User: The binder covers a largely helical patch, edged by loops, on the ATP-dependent dethiobiotin synthetase BioD from Methylacidiphilum.

Target: MTVFITGTDTGVGKTAFSYELVKYWRTKGYDAIGLKPISTGGREDAIKLWEASDRRTSLDNLNPFYFPEPMAPAIAAELEGKFIHLMDVQKAIVHMVGSFSHVAIEGIGGWLTPLSRKWLLRDLVQILHCPVVIVAHTRLGYLNHTFLTIENILAADISIKGLILNQYASLGVVPMAIELIETRYNIPIALIDDFGKSPFRCPQWLEDAASNSL

Starting minibinder, 72 residues: MKKSGLSKEEREVVEKEIDIVDEKGTKLFRFVMEYLQNNRNNKEKVKKALKLYDEISDILSKERKELEKLLE

Co-folded model of the target and the binder:
Amino acid sequence: MTVFITGTDTGVGKTAFSYELVKYWRTKGYDAIGLKPISTGGREDAIKLWEASDRRTSLDNLNPFYFPEPMAPAIAAELEGKFIHLMDVQKAIVHMVGSFSHVAIEGIGGWLTPLSRKWLLRDLVQILHCPVVIVAHTRLGYLNHTFLTIENILAADISIKGLILNQYASLGVVPMAIELIETRYNIPIALIDDFGKSPFRCPQWLEDAASNSL
Amino acid sequence: MKKSGLSKEEREVVEKEIDIVDEKGTKLFRFVMEYLQNNRNNKEKVKKALKLYDEISDILSKERKELEKLLE
Repeated sequence: MTVFITGTDTGVGKTAFSYELVKYWRTKGYDAIGLKPISTGGREDAIKLWEASDRRTSLDNLNPFYFPEPMAPAIAAELEGKFIHLMDVQKAIVHMVGSFSHVAIEGIGGWLTPLSRKWLLRDLVQILHCPVVIVAHTRLGYLNHTFLTIENILAADISIKGLILNQYASLGVVPMAIELIETRYNIPIALIDDFGKSPFRCPQWLEDAASNSL
Repeated sequence: MKKSGLSKEEREVVEKEIDIVDEKGTKLFRFVMEYLQNNRNNKEKVKKALKLYDEISDILSKERKELEKLLE
């Protein structure tokens, strides 16, 4: 199984979710890995995924494109006199998918983050042909960001596996927000507290219910 | 005399050639990704597919780099 983890914005809980999903898969006996192909301004997310993966490969293998400048990858790469070549990203992904049974690929920033002068993150995901999990933080304005993200993904003919609403307990009106989303879209929704108060409960729509029961 | 710069039209031709190389890389990637999904449990087929991917992608990467030099 390969899934792409995107967010409605930076700082919405993509890494917290990706960490728990990879740990869950490994607890189930799968040879699973979390992949952060591109990061800027720090390697914290990649290091967390590396830990969740039980360090089954090197940090550089799961995070091959790191830029210290805390900017969009297209800009950070140019400031460092470098370029993100799409074929090199594709090569890193294909090797991880070939080496591991379950791969969670974590995006950078939001859905339309520019990777180069030509490519957005969306364009890489279109090439992958894998389903997308959207992570949203339930802070003021998140419905607009969520709708923009869903609309753009669907317009690109990309499959949405489901939506994660992070920090749902901080908003007393989350049930109304779920109803608004469900009225417009037929996508599964899971509510997760990113503070990790209890064991991770993998959303049922991420369980391989139709596959072999090993 | 023409070693220092390309015209706008010449740059557009080179950029279109780079696009063709990237499209070939994308087609290769999609083919191999689908093959891996269908053959995941066969380690020999996976190893051969990744080796073939690397050989072809290295050729395409070299071609791309040569084209990029024309834009410098």

How do they meet?

Reply: Every structure and outcome here is computed, not measured. The binder's first helix lies across the target's Gln90, Val94 and Ile127, and its second runs past Met87, Lys91 and His95. Each variant is compared with the incumbent, the best design so far.

User: How does D19T/D54W compare with the starting design?

Reply: It is predicted to do far worse. The binder's Asp19, in the first helix, forms a salt bridge with target Lys118, and its Asp54, in the second, hydrogen-bonds to His95. Both swaps remove a negative charge, but the variant's placement is too uncertain to describe new contacts.

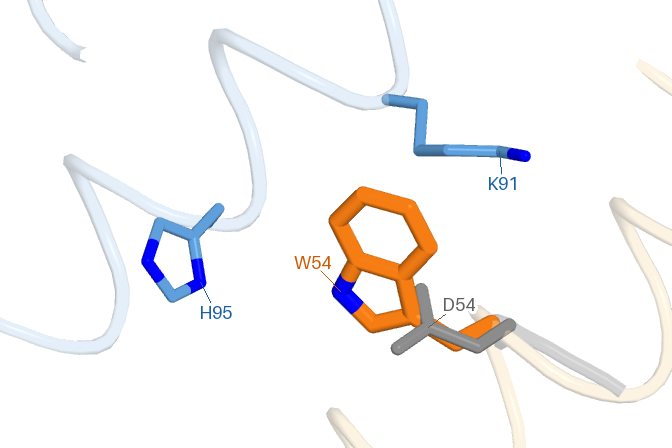
D54W near Lys91 and His95, with the old side chain gray, the new one orange and target residues blue. Throughout, dashed lines are the polar contacts of just the one model drawn; the text counts only contacts that most of the models share.

User: Summarise the consequence of T26N/L50V.

Reply: Enhanced predicted binding, making this the incumbent. In the first helix, Asn26 keeps threonine's hydrogen bond to target Gln90 and contact with Ile127. In the second, the smaller Val50 only grazes Val94, His95 and Gly98. The gain may arise nearby: binder Asp22 now pairs with Lys118, Phe29 reaches Leu124 and Met33 reaches Ile93.

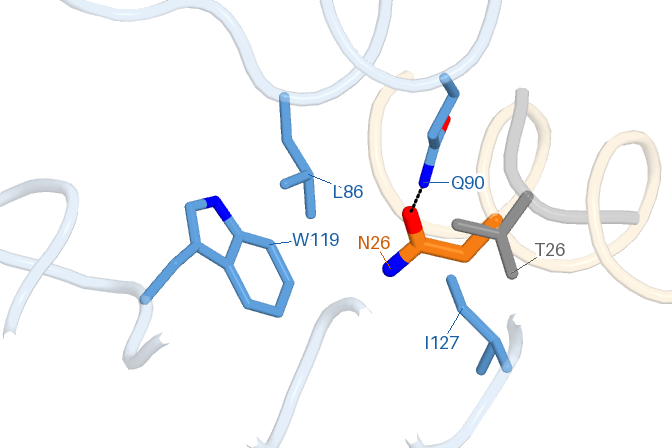
T26N with target Leu86, Gln90, Trp119 and Ile127.

User: Does F29Y/D54E raise, lower or preserve binding?

Reply: It lowers predicted binding. The binder's Phe29 nestles among target Ile93, Val94, Leu124, Ile127 and Leu128. Tyrosine hydrogen-bonds to the Leu128 backbone but loses Ile93, Leu124 and Ile127, suggesting that a hydroxyl suits this greasy pocket poorly. Glu54 keeps the His95 hydrogen bond.

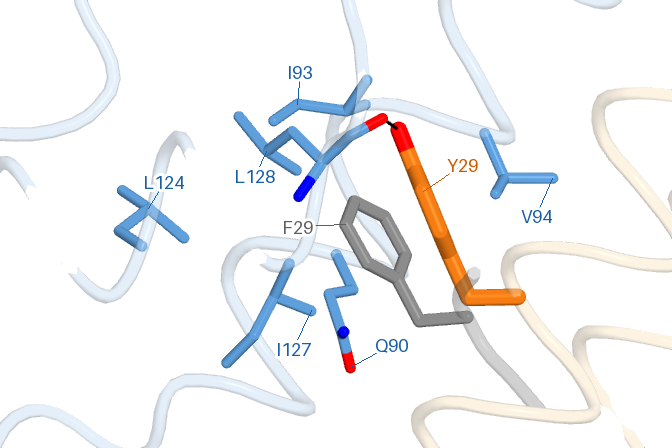
F29Y among target Ile93, Val94, Leu124, Ile127 and Leu128.

User: Does R40N/V46E weaken the interaction?

Reply: Yes, in the prediction. From the binder's loop, Arg40 hydrogen-bonds to target Thr2 and the backbone of Phe100 and Ser101; the shorter asparagine holds nothing consistently. In the second helix, Val46 rests against target Gly98, which glutamate only brushes. Either loss could matter.

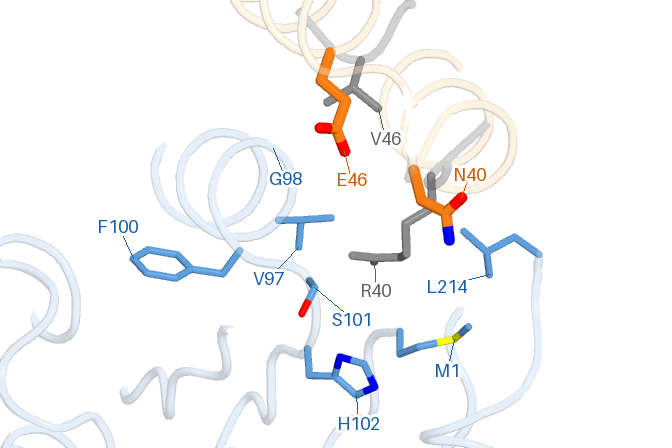
R40N/V46E near target Val97, Gly98, Phe100 and Ser101.

User: What affinity change is expected for R30D/L60K?

Reply: A predicted decrease. In the first helix, Asp30 trades arginine's contact with target Ile127 for a hydrogen bond to His129. In the second, Lys60 largely gives up leucine's contact with Met87, plausibly because a charged tip makes a poor partner for methionine.

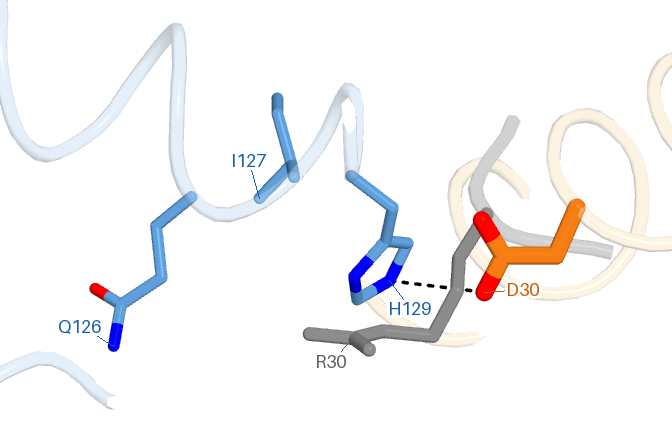
R30D beside target Gln126, Ile127 and His129.

User: True or false: R30M/R40Y/V50M would outperform the incumbent.

Reply: False, it is predicted to underperform. The binder's Met30 still meets target Ile127, and Met50 adds contact with His95 and Gly98. Tyr40, however, merely skims Ser101, so losing arginine's hydrogen bonds may outweigh the added packing.

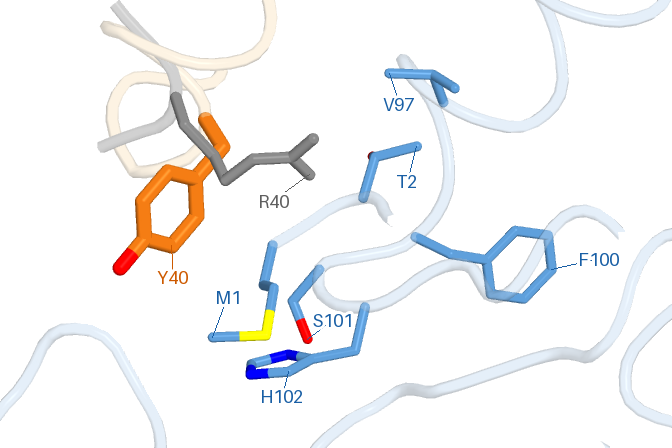
R40Y near target Thr2, Phe100 and Ser101.

User: Evaluate G25S/F29L/D58Y against the incumbent.

Reply: It probably underperforms by a wide margin. Ser25, in the first helix, gains a hydrogen bond to target Gln90, but the smaller Leu29 loses Ile93, Val94 and Leu124. In the second helix, Tyr58 forfeits aspartate's salt bridge with Lys91. Packing and charge pairing suffer together.

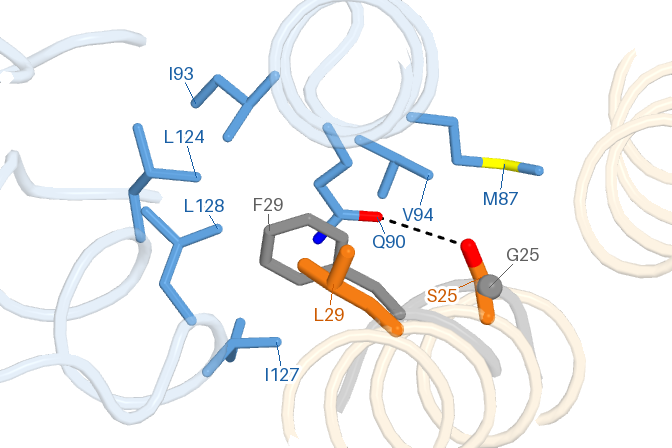
F29L and G25S with target Met87, Gln90, Ile93 and Val94.

User: What does Q37H/R40K/E68Q mean for binding?

Reply: Essentially unaltered predicted binding, so the incumbent stays. The binder's Lys40 loses arginine's hydrogen bonds, while His37 keeps glutamine's bond to the target's His129 backbone and adds one to Leu128's, perhaps compensating. Position 68, late in the second helix, gives up only a faint contact with His85.

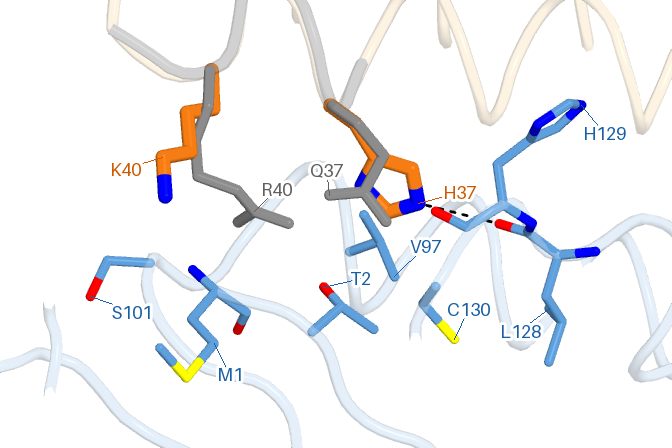
R40K and Q37H near target Met1, Thr2, Leu128 and His129.

User: Consider D22Y/F29L/Q37L. Which way does binding move?

Reply: Sharply down, by prediction. Along the first helix, Tyr22 exchanges the salt bridge with target Lys118 for contact with Met87 and Trp119, and Leu37 cannot make glutamine's hydrogen bond. Leu29 only grazes Gln90, while binder Val32 and Met33 lose Val94, suggesting that the hydrophobic centre loosens.

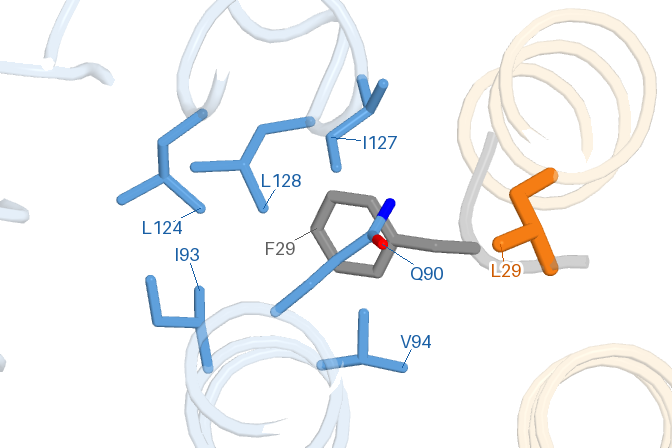
F29L with target Gln90, Ile93, Val94 and Leu128.

User: Does N26E/E34V/R40K loosen the interaction?

Reply: Yes, the modelled interaction is far weaker. The binder's Glu26 keeps target Ile127 but loses the Gln90 hydrogen bond. Val34 touches His129 as glutamate does, and Lys40 retains a bond to the Ser101 backbone. Since Lys40 also appears in a tie, suspicion falls more on the other swaps, especially Glu26.

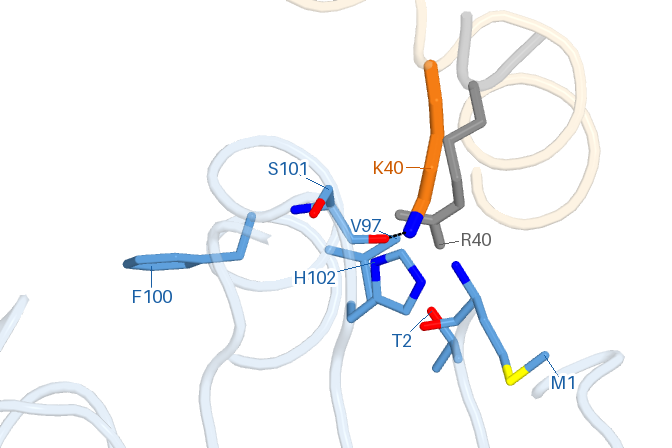
R40K near target Thr2, Phe100 and Ser101.

User: What is the expected affinity change for D19E/F29A/L36N?

Reply: A large predicted decrease. The binder's Ala29 touches only target Gln90, vacating the hydrophobic pocket. Glu19 loses the Lys118 salt bridge despite keeping its charge, and polar Asn36 lacks leucine's hold on Val97. The empty pocket is a likely cause, though not an isolated one.

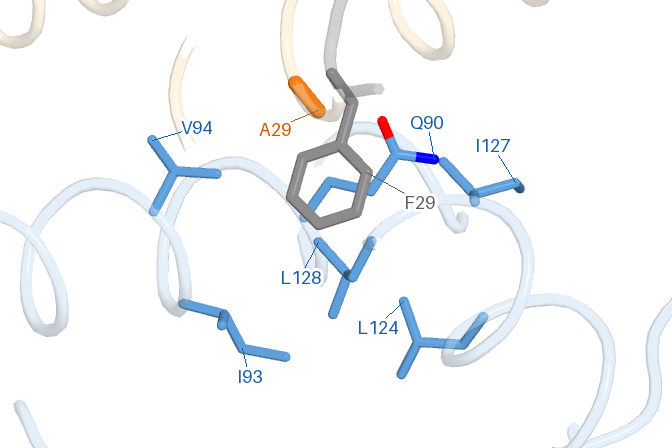
F29A facing target Gln90, Ile93, Val94 and Leu128.

User: True or false: E34K/S61A would beat the incumbent.

Reply: False, the predictions about tie, and the incumbent stays. In the first helix, Lys34 leans on target His129 just as glutamate does, so charge seems unimportant there. In the second, Ala61, like serine, only skirts Met87.

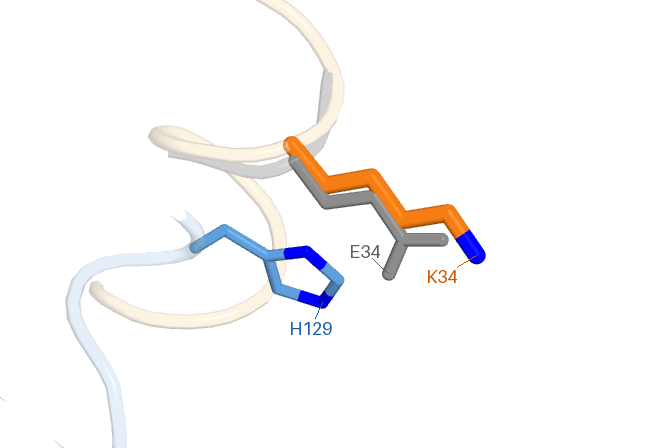
E34K beside target His129.

User: How does D22A/R40L measure up?

Reply: It probably underperforms. The binder's Ala22 loses the salt bridge with target Lys118, and Leu40 only brushes Met1 and Val97. Neither side chain can hydrogen-bond, which plausibly leaves both edges of the interface less secure.

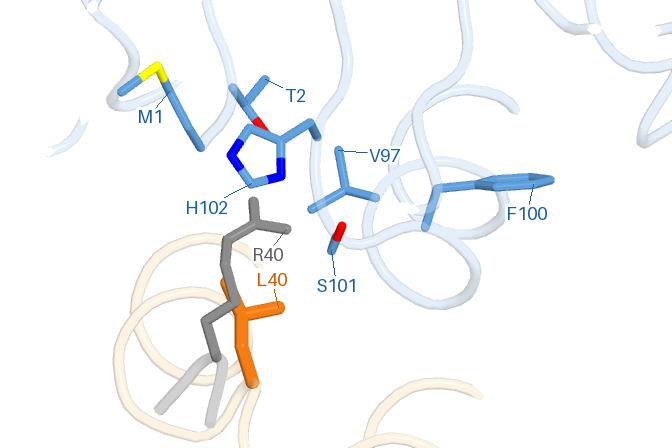
R40L near target Met1, Thr2, Val97 and Ser101.

User: Summarise the effect of R40L/Y53W/E68W.

Reply: Greatly reduced predicted binding. The binder's Leu40 again lacks arginine's hydrogen bonds. In the second helix, Trp53 keeps target Lys91 and Val94 and adds Gln90, but loses tyrosine's bond to the Lys91 backbone. Trp68 finds no lasting partner. These changes don't fully explain so large a drop.

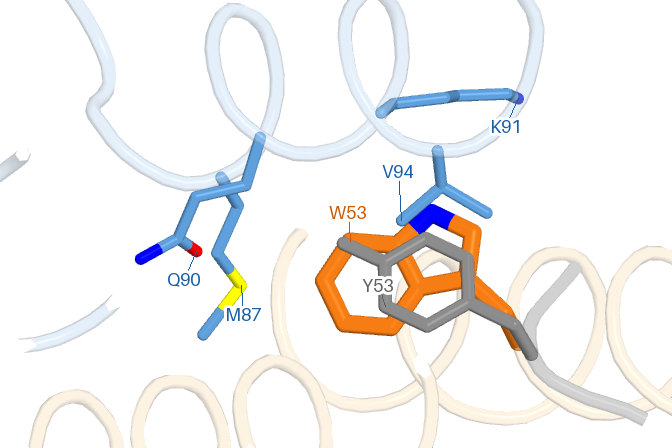
Y53W with target Met87, Gln90, Lys91 and Val94.

User: Does M33I/V46Q/R64H raise, lower or preserve binding?

Reply: It raises predicted binding and becomes the incumbent. The binder's Ile33 keeps methionine's contacts with target Ile93, Val94, Val97 and Leu128, perhaps benefiting from a less flexible side chain. In the second helix, His64 keeps Met87 and adds His85, while Gln46 has less contact with Gly98 than valine. Binder Arg30 also regains its starting hydrogen bond to His129. No single swap can be credited.

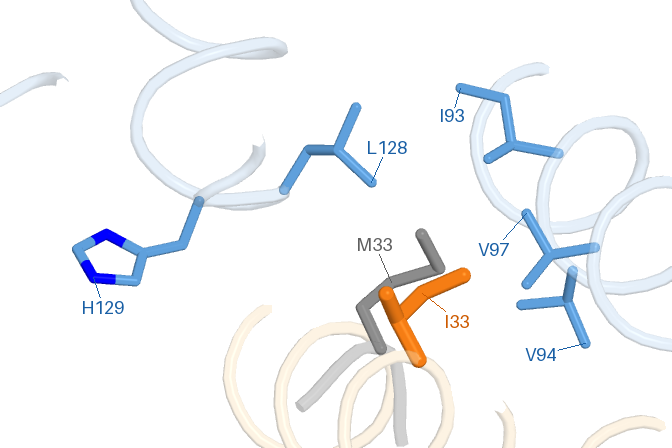
M33I among target Ile93, Val94, Val97 and Leu128.

User: Which design is best overall?

Reply: The one carrying T26N/M33I/V46Q/L50V/R64H. It is predicted to bind far better than the start, with a confidently modelled interface.

Final sequence: MKKSGLSKEEREVVEKEIDIVDEKGNKLFRFVIEYLQNNRNNKEKQKKAVKLYDEISDILSKEHKELEKLLE

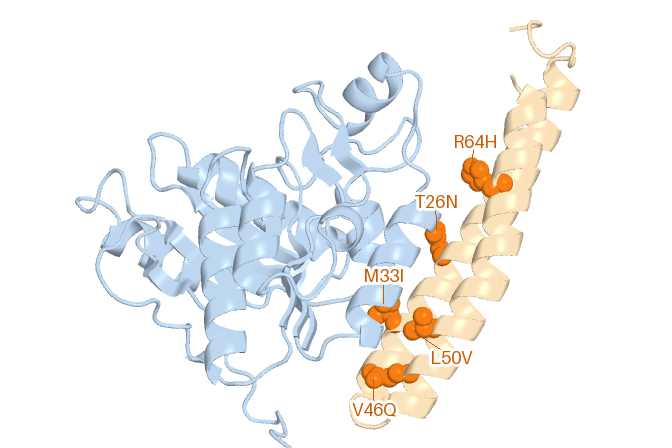
The final complex, target pale blue and binder pale orange, with side chains that differ from the start as orange spheres.

User: What does this target want from a binder?

Reply: The predictions favor a hydrophobic centre: binder Phe29 and Ile33 against target Ile93, Val94 and Leu128, flanked by Leu36 on Val97, Tyr53 on Val94 and Leu60 on Met87.

Around it, they favor acids at binder positions 19 and 22 for Lys118 and at 58 for Lys91, plus hydrogen bonds from Asn26 to Gln90, Arg30 to His129 and Asp54 to His95. His64 suits the target's His85 and Met87. The loop seems to prefer a long, basic residue at 40, where arginine pairs with target Asp208 in the final model. Positions 34 and 61 look tolerant.

The predictions argue against shrinking Phe29 or adding a hydroxyl to it, removing those acids, or putting an uncharged residue at 40. Because swaps always come in groups, each preference remains an inference.